# Nanobody recognition of a DUF2190 family protein

Target, a DUF2190 family protein from Pseudomonadota: MKNFVQHGATVTVTAPEDVLSGDGVLVGSLFGVSASDATAGAEVEVVTQGVFDITKSTSAFTQGQKVYWAAASKNVTGTASGNILIGVAVAAAASGDATARVRLNGSF

Starting nanobody, numbered sequentially along the chain: QLQLVESGGGLVQAGGSMRLSCAASGSVAKAYMGWHRQAPGKQRELVAAIRSTRLNYDDSVKGRFTISRDNTKNTVYLQMNSLKVEDTAVYYCARWDLGYKRETYWGQGTQVTVSS

All structures here are predicted, and every verdict on binding comes from scoring their interfaces rather than from measurement.

## Variant 1: Leu32 and Asn54

With leucine in place of Tyr32 in CDR1 and asparagine in place of Arg54 in CDR2, the binder ranks worse than the start, which remains the running best. Tyr32 originally rests against target Thr55 and Ala98, hydrogen-bonding to the latter's backbone. Arg54 forms salt bridges with target Glu17 and Asp23 and a hydrogen bond to the Gly24 backbone. Leucine lacks a hydroxyl and asparagine a charge, so either loss may matter, but the variant's position is too uncertain to assign new contacts.

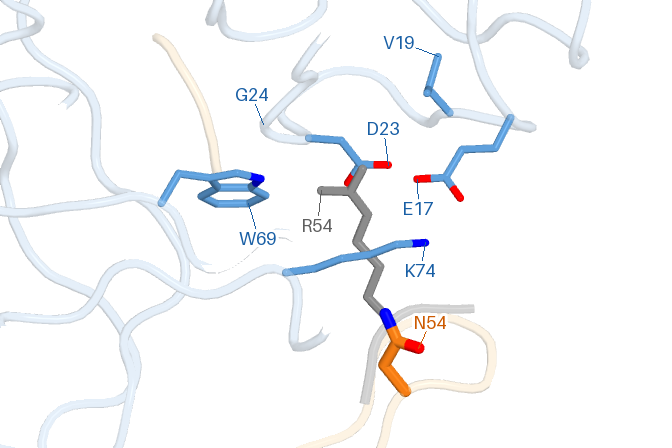
Asparagine (orange) in place of Arg54 (gray), with target residues including Glu17, Asp23 and Lys74 in blue. Only one of the repeated predictions is pictured each time, with dashes for its possible hydrogen bonds; only those that persist from model to model count as bonds in the text.

## Variant 2: Lys51 and Ala54

Lysine in place of Arg51 and alanine in place of Arg54, both in CDR2, make a variant far inferior by the score. In the running best, Arg51 lies against target Leu20, hydrogen-bonds to the Ser21 backbone and pairs with Asp23. No reliable pose emerges for the variant. Lysine keeps the charge without the branched guanidinium group, while alanine keeps neither, which probably leaves this acidic patch poorly matched.

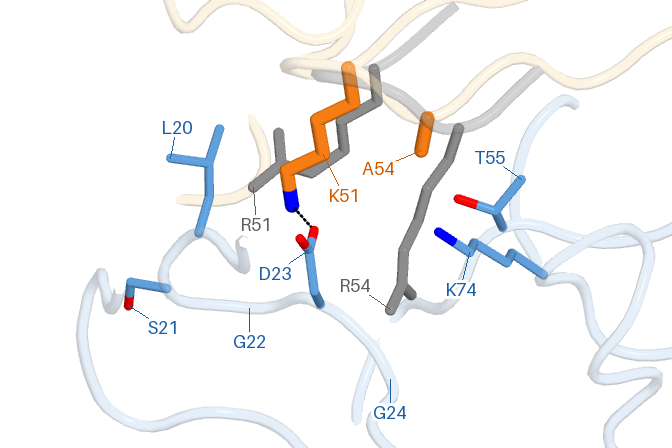
Lysine in place of Arg51 and alanine in place of Arg54, near target Leu20, Ser21 and Asp23.

## Variant 3: His51 and Tyr102

The variant with histidine in place of Arg51 and, in CDR3, tyrosine in place of Arg102 greatly underperforms in silico. The original Arg102 forms a salt bridge with target Asp53, despite the like charge of target Arg101 nearby. Tyrosine is neutral and histidine mostly so, suggesting lost charge pairing at target Asp53 and Asp23, although the model cannot place the new side chains with confidence.

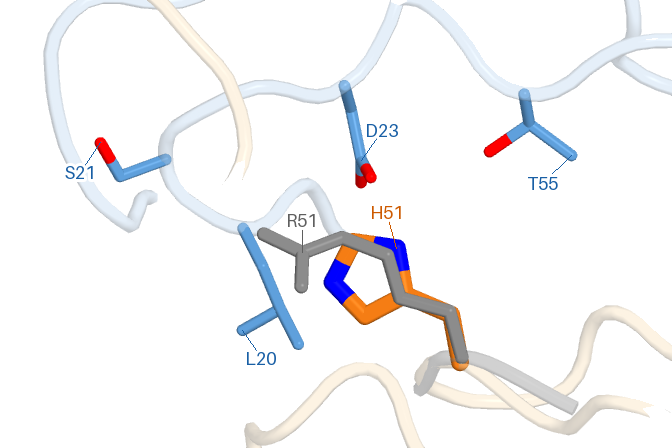
Histidine in place of Arg51, beside target Leu20, Ser21 and Asp23.

## Variant 4: Ser51 and Gln102

Serine in place of Arg51, together with glutamine in place of Arg102, is expected to hurt severely. Both new residues can form hydrogen bonds, but neither can reproduce the salt bridges to target Asp23 and Asp53. With the pose uncertain, the tentative inference is that polarity alone is insufficient at one or both positions.

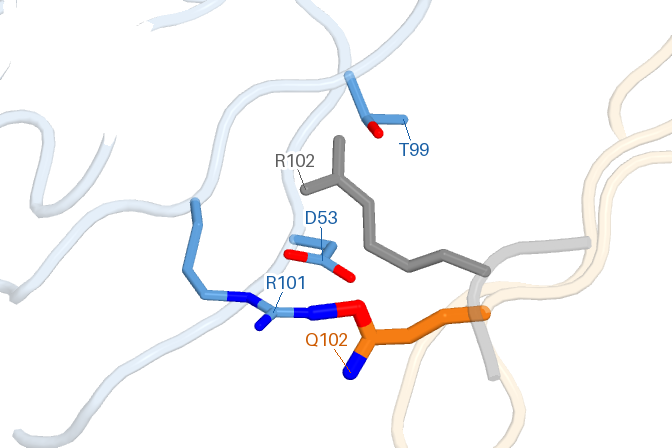
Glutamine in place of Arg102, with target Asp53, Thr99 and Arg101.

## Variant 5: Leu30 and Ile102

A binder carrying leucine in place of Lys30 in CDR1 and isoleucine in place of Arg102 is much less likely to bind, by the model. Lys30 lies along target Leu20 and pairs with Asp37. Leucine could in principle keep the nonpolar contact, but the replacements remove the charges facing target Asp37 and Asp53. The prediction offers no dependable arrangement to confirm that explanation.

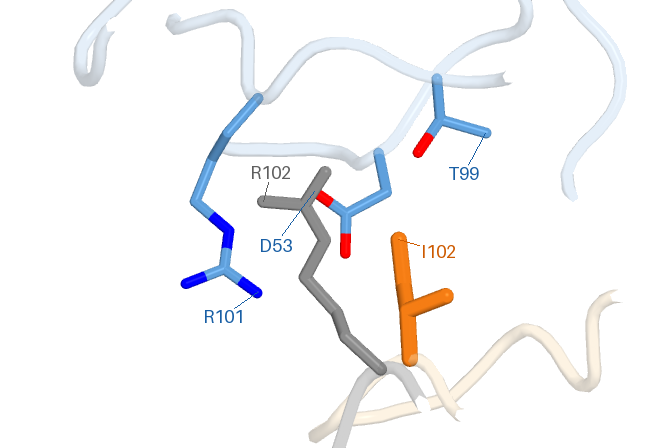
Isoleucine in place of Arg102, near target Asp53, Thr99 and Arg101.

## Variant 6: Tyr96 and Trp103

In CDR3, tyrosine in place of Trp96 and tryptophan in place of Glu103 together rank far worse. Trp96 sits against target Ala98 in the running best, whereas Glu103 has no lasting target contact. A smaller ring at 96 might cover the surface less well, or added bulk at 103 might fit poorly in this setting. Without a trustworthy pose, the cause stays open.

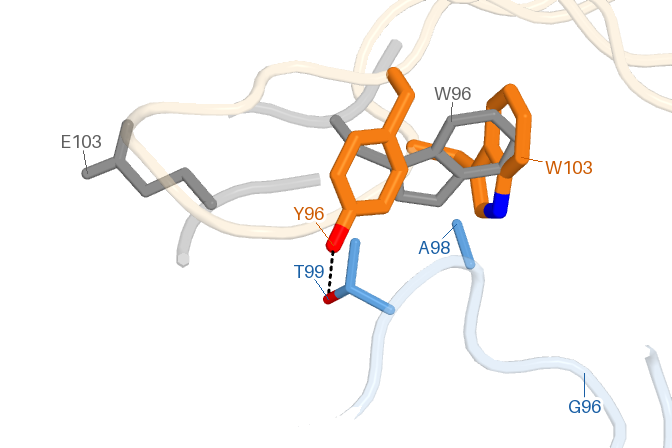
Tyrosine in place of Trp96 and tryptophan in place of Glu103, with target Gly96, Ala98 and Thr99.

## Variant 7: Ser30 and Leu32

Serine in place of Lys30 and leucine in place of Tyr32 leave the binder inferior by the score. CDR1 gives up both the charge that pairs with target Asp37 and the phenolic side chain that meets target Thr55 and Ala98. The new contacts are unresolved, but the result suggests that at least one original residue supports the interface.

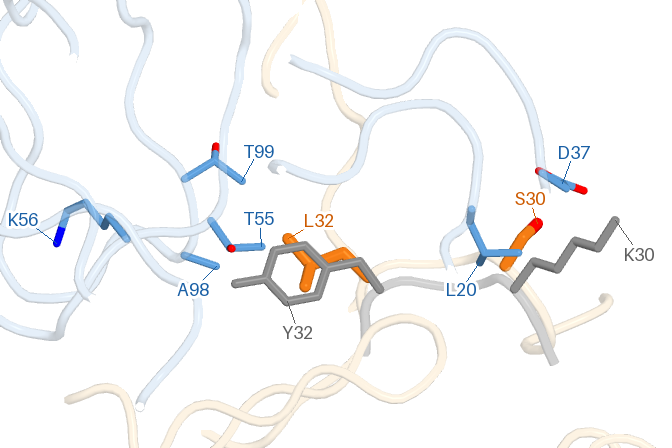
Serine in place of Lys30 and leucine in place of Tyr32, near target Leu20, Asp37, Thr55 and Ala98.

## Variant 8: Gln54 and Phe102

With glutamine in place of Arg54 and phenylalanine in place of Arg102, the design underperforms by a wide margin in silico. The arginines supply countercharges to target Glu17, Asp23 and Asp53, which neither an amide nor a phenyl ring can do. That loss plausibly explains why the model settles on no clear binding mode.

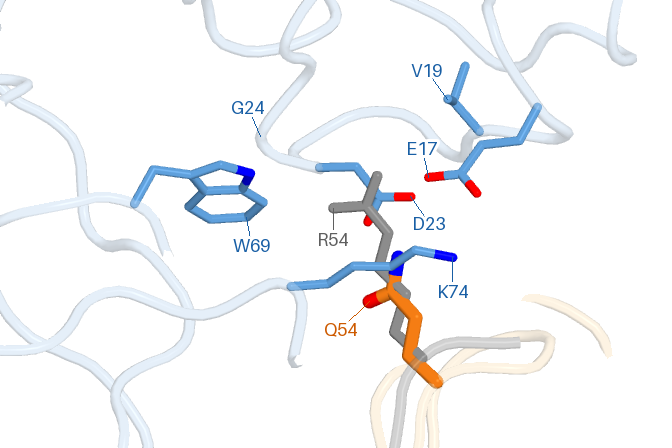
Glutamine in place of Arg54, among target Glu17, Asp23, Gly24 and Lys74.

## Variant 9: Asp52 and Leu102

Aspartate in place of Ser52 in CDR2, combined with leucine in place of Arg102, ranks much worse. Ser52 originally touches target Leu20, a nonpolar neighbor that would offer a carboxylate little compensation for shedding water. Leucine also cannot pair with target Asp53. Either effect could contribute, and the variant's geometry remains doubtful.

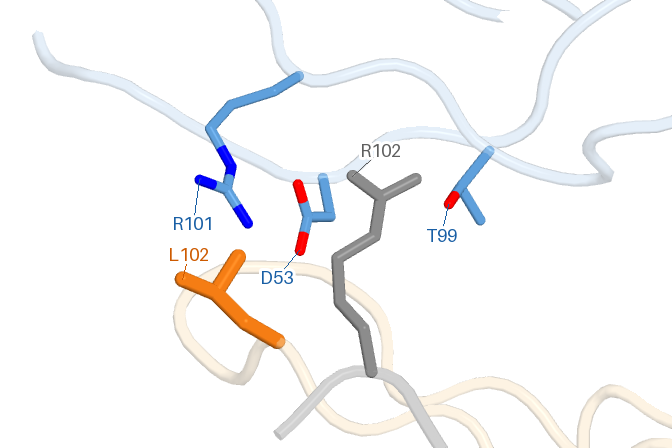
Leucine in place of Arg102, beside target Asp53, Thr99 and Arg101.

## Variant 10: Tyr51 and Leu52

Tyrosine in place of Arg51 and leucine in place of Ser52 make the nanobody far less likely to bind, by the model. Both original residues contact target Leu20, yet more hydrophobic replacements yield no convincing pose. Losing the salt bridge to target Asp23, or crowding the loop at position 52, may outweigh any added nonpolar contact.

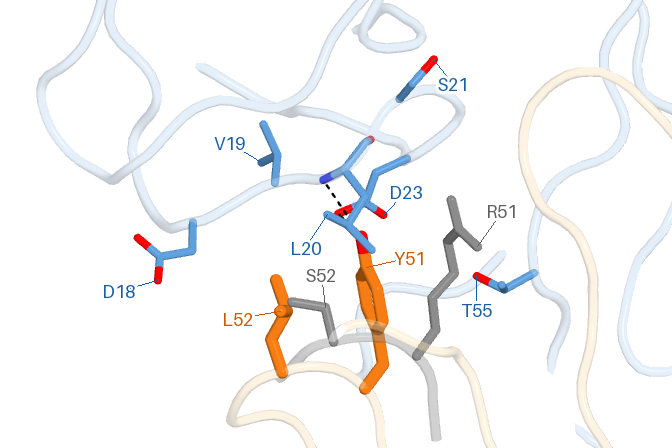
Tyrosine in place of Arg51 and leucine in place of Ser52, with target Asp18, Leu20 and Asp23.

## Variant 11: Ser54 and Pro56

Within CDR2, serine in place of Arg54 and proline in place of Asn56 are expected to hurt greatly. Asn56 hydrogen-bonds to target Asn75 and the backbone of target Lys56. Proline has no side-chain amide and restricts the backbone, while serine lacks arginine's reach and charge. These are plausible costs, though the variant cannot be reliably positioned.

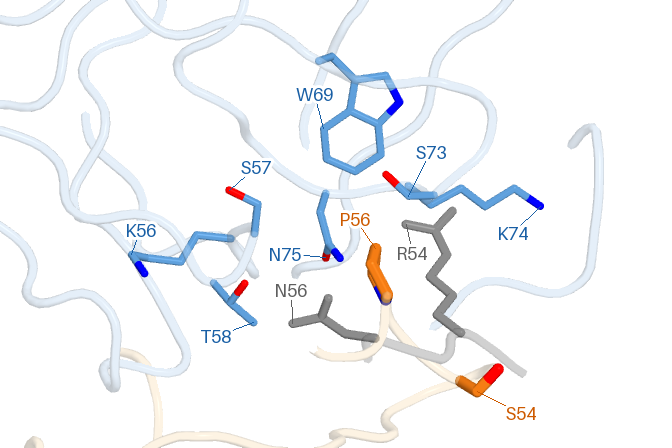
Serine in place of Arg54 and proline in place of Asn56, laid onto the earlier design's pose near target Lys56, Lys74 and Asn75.

## Variant 12: Arg30 and Gln56

Arginine in place of Lys30 and glutamine in place of Asn56 give a design far inferior by the score, so the start is still the running best. The replacements preserve the charge that meets target Asp37 and the amide that meets target Lys56 and Asn75. Even so, no secure pose results, and the old contacts do not explain so large a decline.

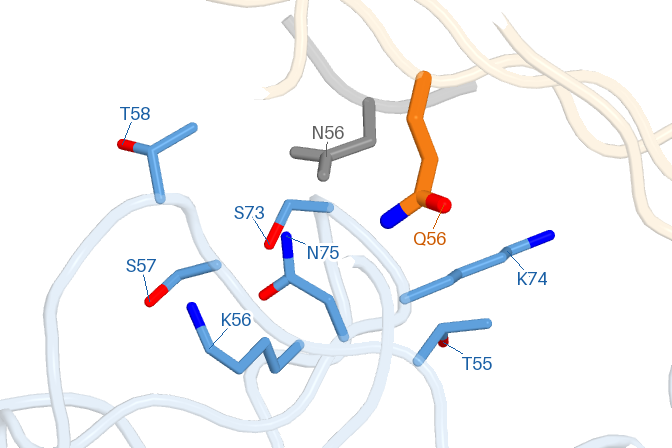
Glutamine in place of Asn56, near target Lys56, Thr58 and Asn75.

## Variant 13: Gly52 and Trp103

With glycine in place of Ser52 and tryptophan in place of Glu103, the binder greatly outperforms the start in silico and becomes the running best. Where Glu103 had no steady partner, Trp103 lies against target Ala98 and hydrogen-bonds to the target Gly96 backbone. Gly52 only grazes target Leu20, against which serine had rested.

Other contacts shift as well. Binder Thr53 gains a hydrogen bond to the target Asp18 backbone, and binder Trp96 now meets target Asp97 and hydrogen-bonds to Thr99. Meanwhile, binder Tyr32 loses its contact with target Thr55 and its bond to Ala98, and framework His36 loses its bond to target Gly96.

An indole offers both a broad face and a hydrogen-bond donor, and glycine may let CDR2 settle differently. Neither earns sole credit, especially as Trp103 also appears in the poorly ranked variant 6, alongside Tyr96 and Ser52.

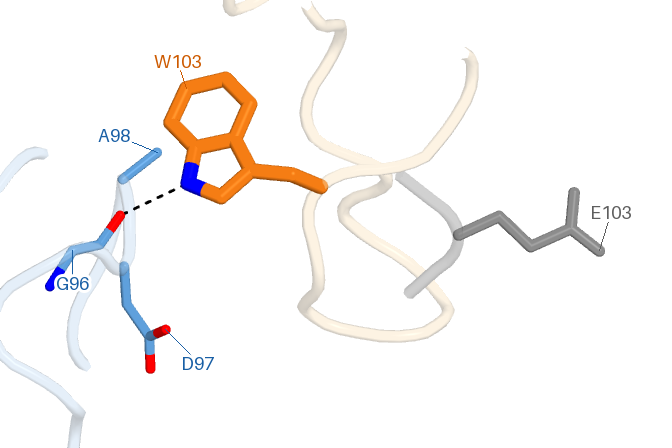
Tryptophan in place of Glu103, with the old binder laid onto the new pose beside target Gly96, Asp97 and Ala98.

## Variant 14: Gln56 and Arg101

Glutamine in place of Asn56 and, in CDR3, arginine in place of Lys101 make a variant superior by the score, and both are carried forward. Gln56 keeps the hydrogen bond to the target Lys56 backbone, trades the one to Asn75 for one to the Asp97 backbone, and leans on Thr58. Its extra reach may suit this setting, although variant 12 shows that glutamine here guarantees nothing.

Binder Arg101 gives up lysine's salt bridge to target Asp53 and rests against target Arg101. Guanidinium groups can stack despite their like charges, but these contacts do not clearly account for a gain.

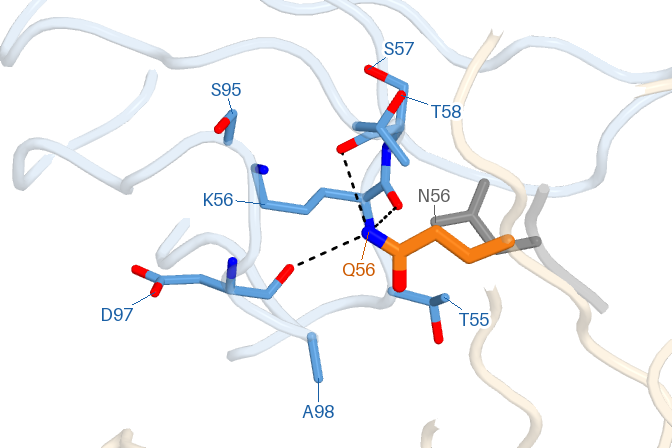
Glutamine in place of Asn56, with target Lys56, Thr58 and Asp97.

## Variant 15: Val56 and Phe57

Carrying valine in place of Gln56 and phenylalanine in place of Tyr57, both in CDR2, the design ranks better and becomes the running best. Valine gives up glutamine's hydrogen bonds and only brushes target Thr55, Lys56, Thr58 and Asn75. Phenylalanine, like tyrosine before it, scarcely reaches target Thr58. The contacts do not explain the improvement. A lower cost of shedding water or a more favorable local backbone shape is possible.

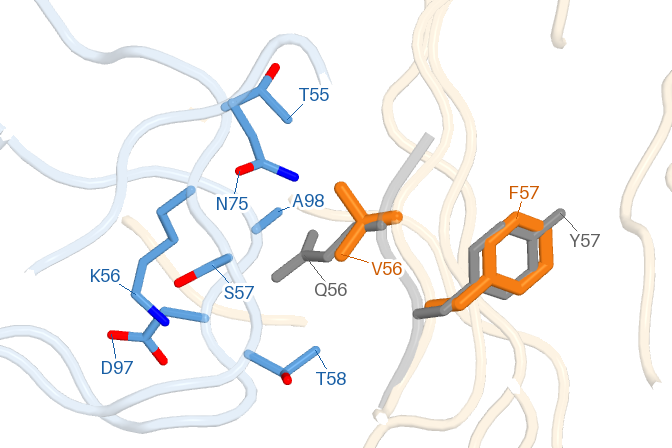
Valine in place of Gln56 and phenylalanine in place of Tyr57, near target Thr55, Lys56, Thr58 and Asn75.

## Variant 16: Tyr54 and Ile55

Tyrosine in place of Arg54 and isoleucine in place of neighboring Leu55 are expected to hurt badly, and neither is kept. In the running best, Arg54 pairs with target Glu17, lies against Asp23 and Lys74, and hydrogen-bonds to the Gly24 backbone. Tyrosine instead meets target Thr55 and Asn75 and bonds to the Lys56 backbone. Binder position 55 makes only glancing contact either way, so abandoning the acidic patch is the likelier cause.

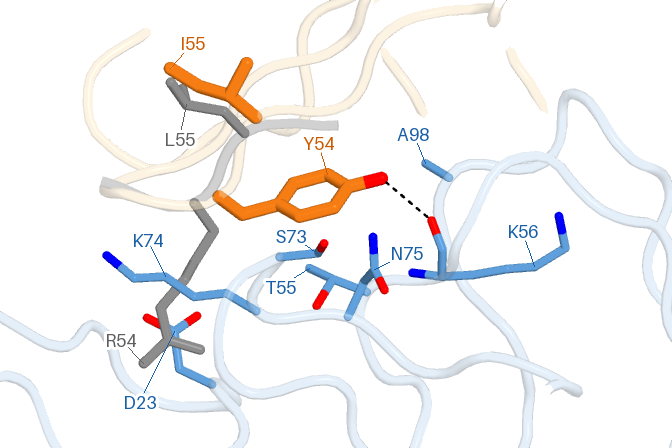
Tyrosine in place of Arg54 and isoleucine in place of Leu55, with target Asp23, Thr55, Lys56 and Asn75.

## Variant 17: Asn54 and Lys101

With asparagine in place of Arg54 and lysine in place of Arg101, the nanobody is much less likely to bind, by the model, and the running best stands. Asn54 touches target Lys74 and hydrogen-bonds to its backbone, but the links to target Glu17, Asp23 and Gly24 disappear. Binder Thr53 also loses its bond to target Asp18. Lys101 stays near the like charge of target Arg101 without resting against it. Both replacements may contribute, though the result fits the decline of every variant lacking Arg54.

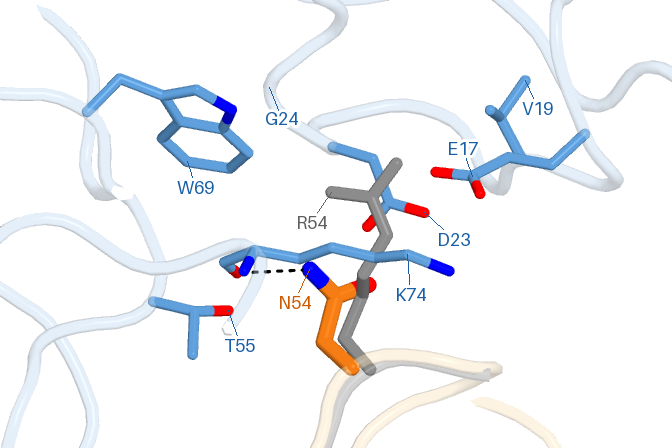
Asparagine in place of Arg54, beside target Glu17, Asp23, Gly24 and Lys74.

## The best design and what the target favors

Variant 15 is the best overall, ranking far better than the start, with a confidently predicted interface. It differs from the start by Gly52, Val56, Phe57, Arg101 and Trp103.

Final sequence: QLQLVESGGGLVQAGGSMRLSCAASGSVAKAYMGWHRQAPGKQRELVAAIRGTRLVFDDSVKGRFTISRDNTKNTVYLQMNSLKVEDTAVYYCARWDLGYRRWTYWGQGTQVTVSS

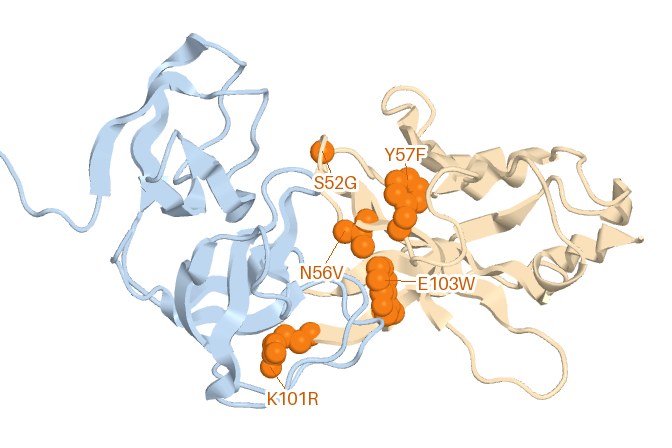
The whole final complex, with the target pale blue, the binder pale orange and side chains that differ from the start as orange spheres.

The predictions favor long, positively charged binder side chains around target Leu20 and the nearby acids: Lys30 for target Asp37, Arg51 for target Asp23 and Arg54 for target Glu17. Their stems can provide packing while their tips pair charges. Both arginines also hydrogen-bond to the target backbone, as does binder Thr53.

Along target Gly96 to Thr99, the preference is for aromatic surface with hydrogen-bonding ability. Binder Tyr32, Trp96 and Trp103 cover this stretch, assisted by framework Leu46. The best-ranked combination also has glycine at binder position 52, nonpolar residues at 56 and 57, and arginine at 101, although none is tested alone.

The predictions argue against replacing binder Arg51 or Arg54 and, more tentatively, against disturbing Lys30, Tyr32 or Trp96, or adding bulk or negative charge at 52. Keeping binder Arg102 is prudent too: every variant that replaces it ranks far worse, though each carries another replacement and Arg102 is not among the final design's main contacts.